Engineer: The target is the antitoxin SocA-like Panacea domain-containing protein from a Thermoprotei archaeon: MGRYREVAALLRFLQLEPESDDLRSRLIVQKVVYIAQSCFGIDLGYKFKWYSRGPYSRALGREFGKVVKSLKEGLEVTEVAPSVVHLQDFLRELWRVAGRVDKSEALEIAASLIMLCRDIYPPVKDPVSELMRRKSFLKRDVVESIWGVVKRFGCCSQEGAC

The starting nanobody, numbered sequentially, is: QVQLVESGGGLVQAGGSLRLSCAVSGRISSRSAIGWFRQAPGKEREFVATIRVSSDSTLYADSVKGRFTISRDTAKNMVFLQMNSLKIEDTALYYCAVEGGPANPLLRATGGFKYWGQGTQVTVSS

Folding the sequences together gives this model.
């Protein structure tokens, strides 16, 4: 059972609120939540698997309507945990290196690279090449630029680093 | 179980400098941040600075930007807060804290910080 009210708060703070119930909006929500959980330890309670468009949680998909409802019910976000601000910094860098690539596509690439380096067994040694193999239509220079951000934020680091 | 021990607090004149240390024992997630917080008498605990374990990315409260620096020594399992240009309003009990566990409340400045030290007192005199 996920924490869809906290998903709504996260989206409002990051200025990524869905404007409509369409594929683009659903993909943004899916990828942001995956990145928040996987790289930044923001525990929202959703389990992700690899699907045709990268990491996806069926439970979160079923709760999309509840997320939208929470946003409409006067949700106030006055302060956030520092990990949410770190995620915001990640997204700013992501937008910068992705250039004119749509935010939903940039997020899909970032989330896919993170899943390949963290959550796929056996662990993928070269996530860029593996992603290009699975989605040959992507531009390699864009994927490599996003991979740089993923690495700079330590999203592939293993547990027990201390 | 994560244990945190702060040191380096004391009395210092305004404009002076002080370096706080935090010894971290136990295992922490690569997705976690380590932070410094402070609490003056009669006030709520407030965020000062964080550093991410996996990337050394940092954040600072607006009130300390440019004056305070958070850093890590991963070989010694230490986190530091270098405090320069100290002001009387920096007087507080300073806590080291580590994020942990699945309870990560998004709507609080201390959200997600589960493990805390006992604090070290910093007193800035005129």
């Amino acid at each position: 059972m996920g924490r869809y009210r906290e998903v709504a708060a996260l989206l409002r703070f990051l200025q990524l609120e869905p404007e409509s119930d369409d594929l683009r909006s659903r993909l943004i929500v899916q990828k942001v939540v995956y990145i928040a959980q996987s790289c930044f330890g923001i525990d929202l309670g959703y389990k992700f698997k690899w699907y045709s468009r990268g990491p996806y949680s069926r439970a979160l998909g079923r709760e999309f309507g509840k997320v939208v409802k929470s946003l409409k019910e006067g949700l106030e976000v006055t302060e956030v945990a520092p990990s949410v601000v770190h995620l915001q910094d990640f997204l700013r860098e992501l937008w910068r290196v992705a250039g004119r690539v749509d935010k939903s596509e940039a997020l899909e690439i970032a989330a896919s690279l993170i899943m390949l380096c963290r959550d796929i067994y056996p662990p993928v040694k070269d996530p860029v090449s593996e992603l290009m193999r699975r989605k040959s239509f992507l531009k390699r220079d864009v994927v490599e630029s996003i991979w740089g951000v993923v690495k700079r934020f330590g999203c592939c680091s293993q547990e027990g680093a201390c | 179980q994560v244990q945190l021990v702060e040191s380096g607090g004391g009395l210092v004149q305004a404009g002076g400098s002080l370096r706080l240390s935090c010894a971290v024992s136990g295992r922490i997630s690569s997705r976690s941040a380590i932070g410094w917080f402070r609490q003056a008498p009669g006030k709520e605990r407030e965020f000062v600075a964080t550093i991410r374990v996996s990337s050394d990315s940092t954040l600072y409260a607006d009130s300390v930007k440019g004056r305070f620096t958070i850093s890590r020594d991963t070989a010694k399992n230490m986190v530091f807060l270098q405090m320069n240009s100290l002001k009387i309003e920096d007087t507080a009990l300073y806590y080291c804290a580590v994020e942990g566990g699945p309870a990560n409340p998004l709507l609080r400045a201390t959200g997600g910080f589960k493990y805390w030290g006992q604090g070290t007192q910093v007193t800035v005199s005129s």

Analyst: All structures and binding effects here come from computer prediction, not laboratory measurement.

Engineer: Is the R108K mutant predicted to bind more strongly or weakly than the starting design?

Analyst: More strongly, so it becomes the baseline. In CDR3, Lys108 keeps arginine's backbone hydrogen bond to target Ala81, while neighboring Leu107 gains contact with target Val77. The shorter positive side chain may let the loop settle better.

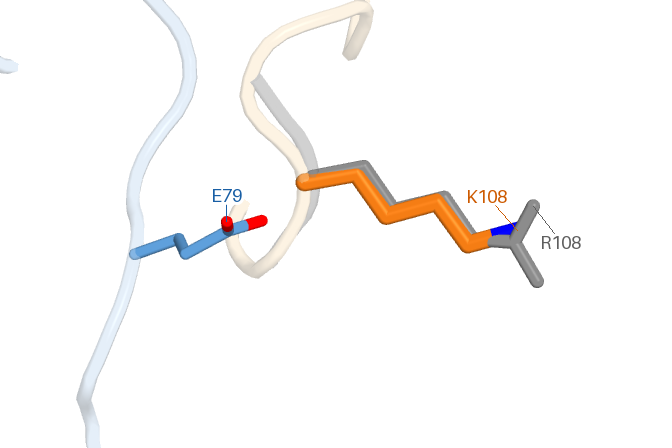
R108K near target Glu79, with the old side chain gray, the new one orange and target residues blue. These views use one predicted model apiece and draw its polar contacts as dashes; only those that persist from model to model count as bonds in the text.

Engineer: What's the likely effect of S55H?

Analyst: Likely a large loss in binding. Ser55 in CDR2 rests against target Phe153, and with histidine the binder cannot be placed reliably. The ring may be too bulky here.

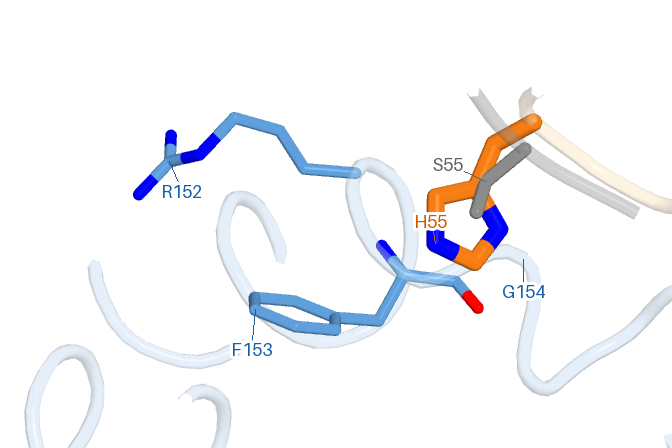
S55H beside target Arg152, Phe153 and Gly154.

Engineer: True or false: relative to the baseline, P105F would favor binding.

Analyst: False; it is predicted to disfavor it. Pro105 in CDR3 only grazes target Ala81, and phenylalanine leaves the binding geometry uncertain. Contacts don't reveal why, though a large ring may fit poorly.

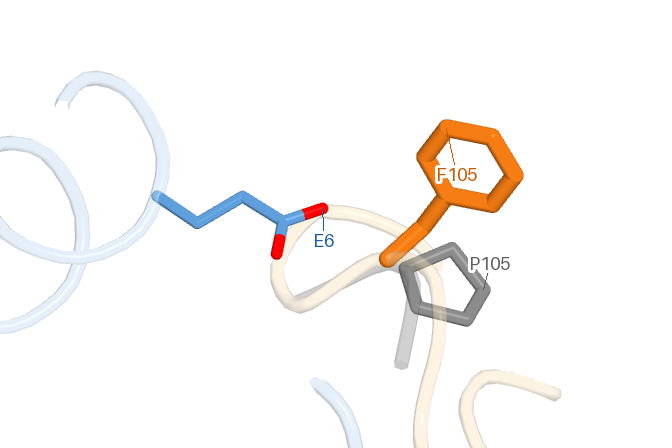
P105F near target Glu6.

Engineer: Would R52L+L107V be worth keeping?

Analyst: No, predicted binding falls sharply. Arg52 in CDR2 hydrogen-bonds to the backbone of target Cys39 and Phe153 and lies against Phe40 and His86; binder Leu107 touches target Val77. The mutant has no dependable placement. Leucine cannot make arginine's side-chain bonds, a plausible cause, but neither mutation is isolated.

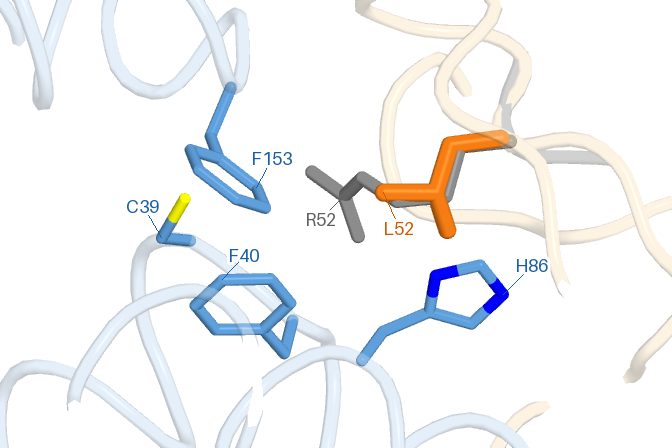
R52L among target Cys39, Phe40, His86 and Phe153.

Engineer: Would R31K make a stronger or weaker candidate?

Analyst: Stronger, the prediction suggests, and it is carried forward. Like arginine, Lys31 in CDR1 hydrogen-bonds to target Gln37's backbone and contacts Ser38, Cys39, Gly41 and Arg118. It even remains close to that arginine's like charge, so the contacts don't explain the gain.

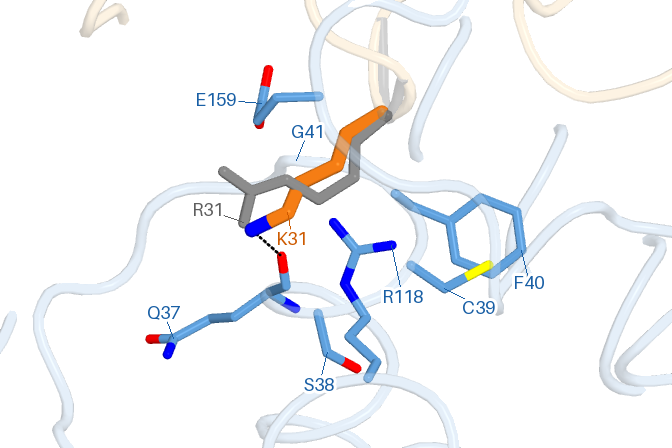
R31K beside target Gln37 through Gly41 and Arg118.

Engineer: Is E99N a stronger or weaker binder than the baseline?

Analyst: Much weaker, as modelled. Glu99 in CDR3 hydrogen-bonds to target Ser83, and so does asparagine. Glutamate's reach or negative charge may matter beyond simply making that bond.

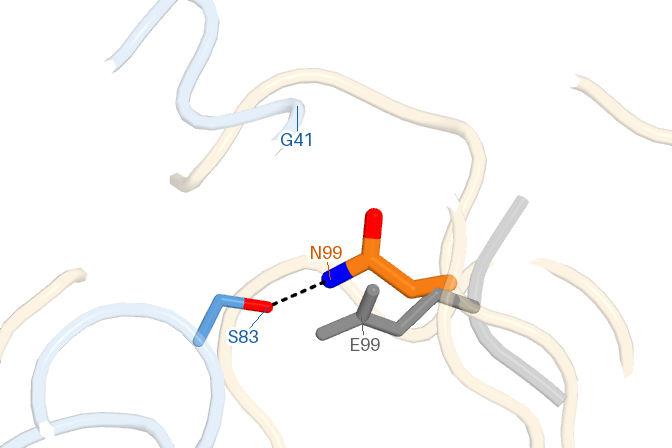
E99N near target Gly41 and Ser83.

Engineer: What should we expect from L59F?

Analyst: A large predicted loss in binding. Leu59 in CDR2 nestles against Pro82, Val85 and His86 on a target helix, whereas the mutant finds no reliable fit. This patch seems to suit leucine's shape better than a broad, rigid ring.

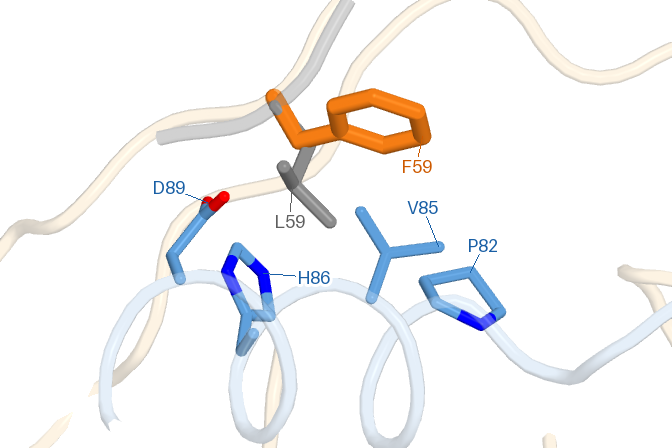
L59F against target Pro82, Val85, His86 and Asp89.

Engineer: True or false: P102V+A109P would favor binding.

Analyst: True in the prediction, and both join the baseline. In CDR3, Pro102 brushes target Asp43, and valine brushes Gly41 as well. Pro109 keeps alanine's contact with target Glu79. Moving a proline may improve the loop's shape, but neither mutation can take sole credit.

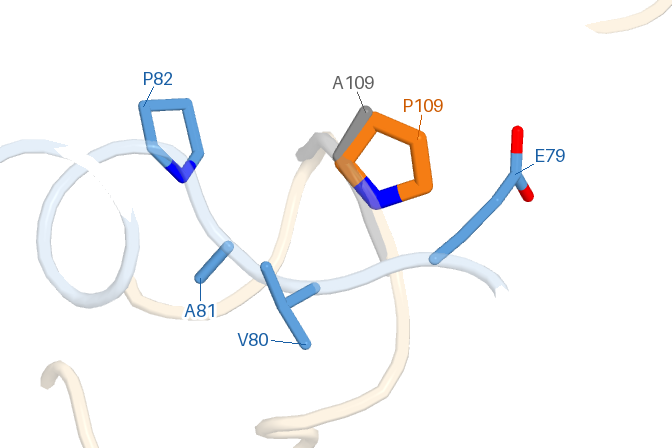
A109P beside target Glu79, Val80, Ala81 and Pro82.

Engineer: If we adopt V102P+A103G, is it worth keeping?

Analyst: No, computed binding declines, despite closer contacts. Valine and alanine touch the target only lightly, while Pro102 rests on target Asp43 and Gly103 bonds to it through its backbone. Binder Leu106 also reaches target Ile42. Proline's constraint or glycine's flexibility might offset those additions.

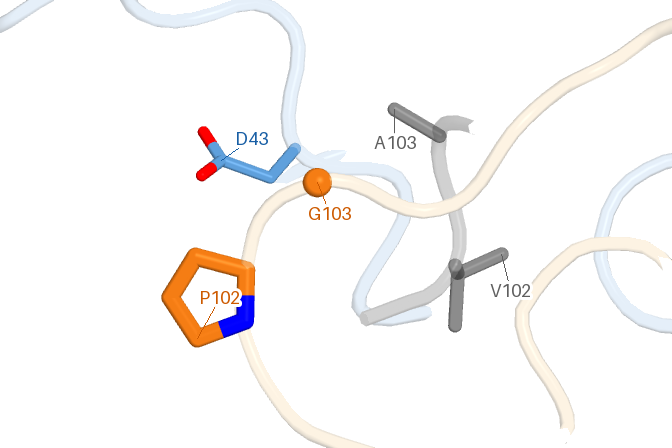
V102P+A103G near target Asp43, with the old binder overlaid on the new pose.

Engineer: Does S55A+A103K+P105V look like a stronger or weaker candidate?

Analyst: Stronger, by prediction, and all three stay. Ala55 keeps serine's contact with target Phe153. Position 103 goes from light touches to a backbone hydrogen bond with target Arg3. Where Pro105 had no steady contact, valine meets target Glu6, Ala9, Leu10 and Val84, and its backbone bonds to Glu6 and Ala81. Valine suits that largely nonpolar patch and has the backbone NH that proline lacks, though its contribution isn't isolated.

Elsewhere, binder Ser57 gains contacts with target His86 and Phe153, and binder Glu99 bonds to target Ser83's backbone. Binder Phe47 and Pro109 lose touch with target Pro82 and Glu79, respectively.

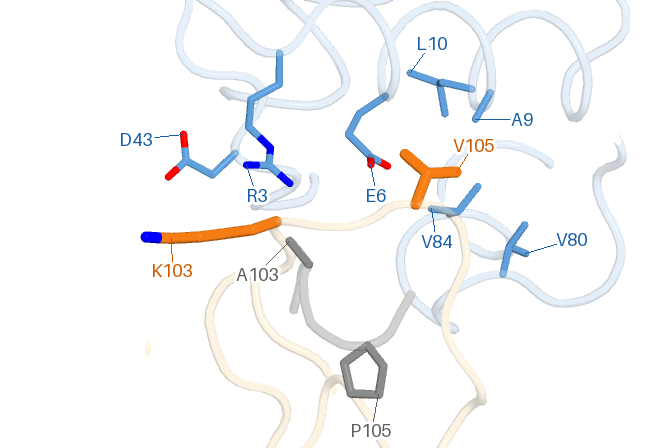
P105V and A103K near target Arg3, Glu6, Ala9, Leu10, Asp43 and Val84, with the old binder overlaid on the new pose.

Engineer: Is K103Y stronger or weaker than the baseline?

Analyst: Weaker, as predicted. Lysine's backbone bond to target Arg3 disappears, and tyrosine finds no lasting partner. Binder Glu99, Val105 and Leu107 also lose contacts, suggesting that CDR3 shifts in this background.

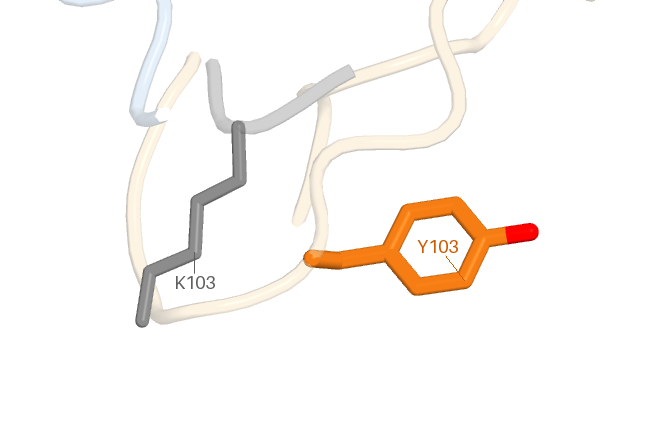
K103Y, with the old binder overlaid on the new pose and no target residue close enough to draw.

Engineer: What's the likely effect of G101P?

Analyst: Likely a gain in binding, making this the baseline. Gly101 skims target Gly41, and proline also skims Asp43. Binder Asn104 switches its hydrogen bond from target Arg3 to Glu6. With so little direct contact, proline may help by stiffening CDR3.

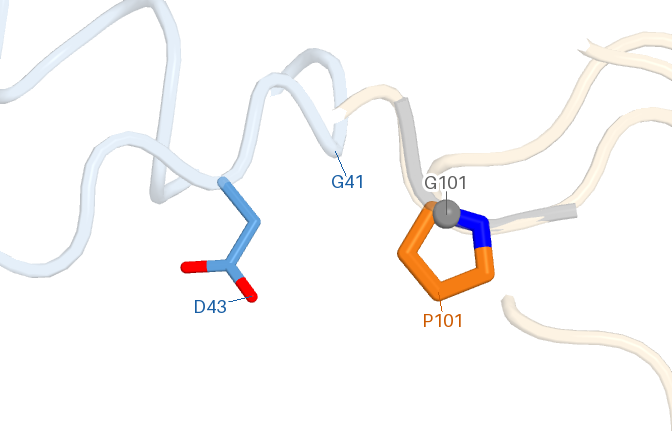
G101P near target Gly41 and Asp43.

Engineer: True or false: S57L would favor binding.

Analyst: False; predicted binding drops steeply. At this CDR2 position, leucine keeps serine's contact with target Phe153 but loses its hydrogen bond to His86. Binder Thr50, Asn104 and Val105 also lose bonds, though Ser54 and Leu107 gain contacts. That wider disturbance may matter more than the missing hydroxyl.

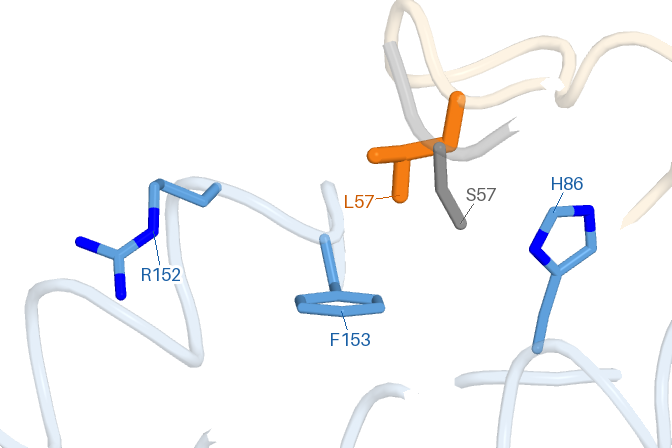
S57L beside target His86, Arg152 and Phe153.

Engineer: Would R52M+P101L+V102Q be worth adopting?

Analyst: No, modelled binding is far weaker. Met52 still touches target Phe40 and His86 but lacks arginine's bonds to the Cys39 and Phe153 backbone. Leu101, like proline, makes only glancing contact. Val102, which in this baseline pairs with the backbone of target Gly41 and Asp43 and touches Ile42 and Ala81, becomes a glutamine that just brushes Asp43. Binder Lys103 gains backbone contacts but loses its salt bridge to target Asp43. Any of the mutations could contribute.

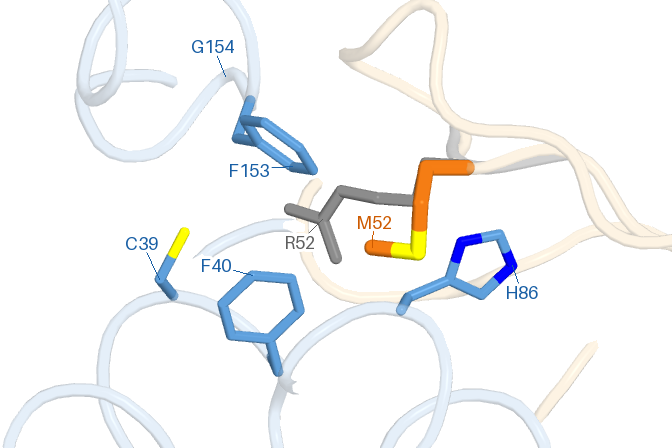
R52M among target Cys39, Phe40, His86, Phe153 and Gly154.

Engineer: Would S57I be a stronger or weaker candidate?

Analyst: Neither; predicted binding is about equal, so serine stays. Isoleucine also keeps target Phe153 and loses the His86 bond, and binder Leu59 slips off target His86. That hydrogen bond therefore seems dispensable, and leucine's penalty may reflect its different branching.

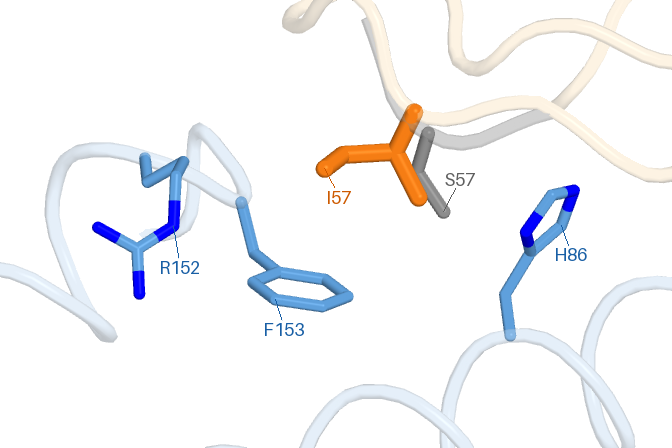
S57I beside target His86, Arg152 and Phe153.

Engineer: Is G112S stronger or weaker than the baseline?

Analyst: Stronger, as computed, and it is retained. Gly112 in CDR3 has no steady contact, while serine lightly touches target Ala81 and Pro82. Binder Leu107 gains a backbone bond with target Val80, and binder Ser54 settles against target Gly154. Replacing glycine may steady the loop.

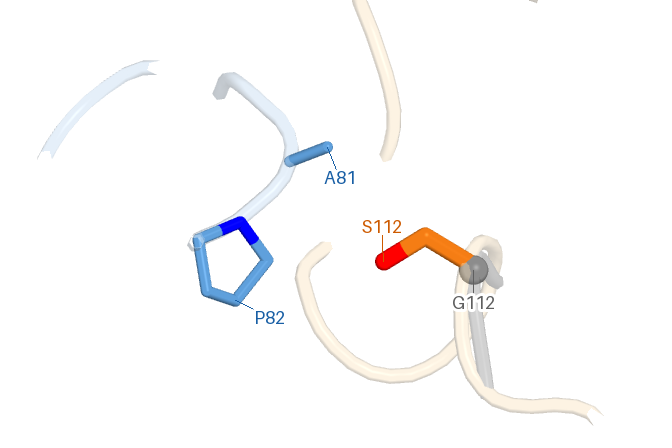
G112S near target Ala81 and Pro82.

Engineer: What's the likely effect of F113W?

Analyst: Likely a large loss in binding. Both rings contact target Pro82 from CDR3. With tryptophan, however, binder Thr50 loses target Pro82 and trades its His86 hydrogen bond for simple contact, while binder Lys31 loses target Phe40. The larger ring may displace its neighbors.

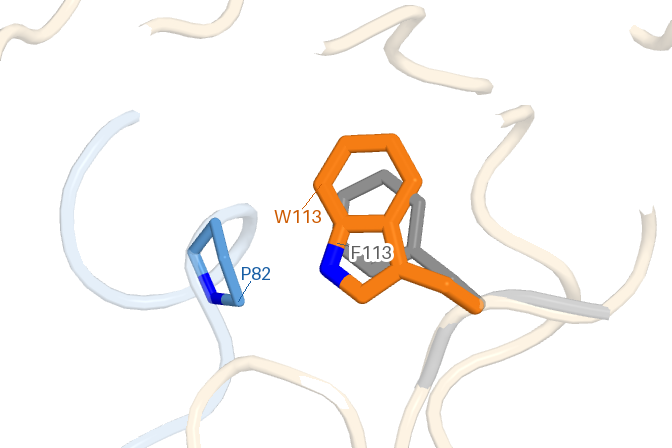
F113W against target Pro82.

Engineer: True or false: I28L+S30Q+K103Y would favor binding.

Analyst: False; predicted binding is about unchanged, so the baseline stands. In CDR1, Ile28 contacts target Cys162, whereas leucine only grazes Glu159. Gln30 touches target Ser157 and Gln158 but loses serine's hydrogen bonds to Ser157 and Glu159. Tyr103 gives up the salt bridge to target Asp43, yet this time keeps the Arg3 bond and rests against both residues. Tyrosine's effect may depend on context, or the mutations may offset one another.

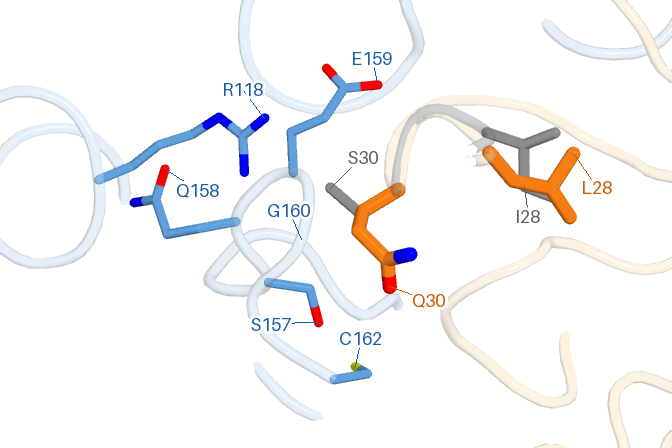
S30Q and I28L near target Arg118, Ser157 through Gly160, and Cys162.

Engineer: Which design comes out best overall?

Analyst: The one carrying R31K+S55A+G101P+P102V+A103K+P105V+R108K+A109P+G112S. It has a confidently modelled interface and is predicted to bind far better than the start: QVQLVESGGGLVQAGGSLRLSCAVSGRISSKSAIGWFRQAPGKEREFVATIRVSADSTLYADSVKGRFTISRDTAKNMVFLQMNSLKIEDTALYYCAVEGPVKNVLLKPTGSFKYWGQGTQVTVSS

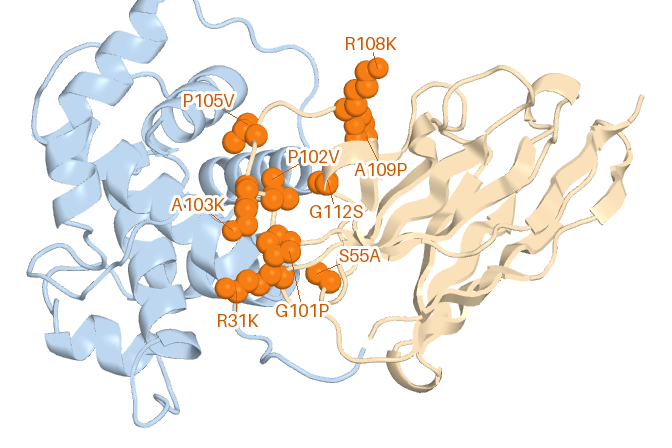
The final complex, with the target pale blue, the binder pale orange and side chains that differ from the start as orange spheres.

Engineer: What does this target want from a binder?

Analyst: The predictions favor Arg52 reaching the backbone of target Cys39 and Phe153, Lys31 beside target Gln37 through Gly41, and glutamate at 99 for target Ser83. Around target Pro82, they favor nonpolar side chains no bigger than Leu59 and Phe113. Binder position 55 seems to need a small residue, while 57 accepts serine or isoleucine.

In CDR3, they favor a loop that offers its backbone to the target: Val102 at target Gly41 and Asp43, Val105 at Ala81 and the Ala9, Leu10 and Val84 patch, and Leu107 at Glu79 and Val80. Binder Lys103 supplies a charge partner for target Asp43, lysine is preferred to arginine at 108, and Pro101, Pro109 and Ser112 may hold the loop's shape. The evidence for binder positions 52, 102 and 109, and for Val105, comes only from combined mutations.

The predictions argue against new or larger rings at binder positions 55, 59, 105 and 113, leucine at 57, asparagine at 99, and combinations that remove Arg52.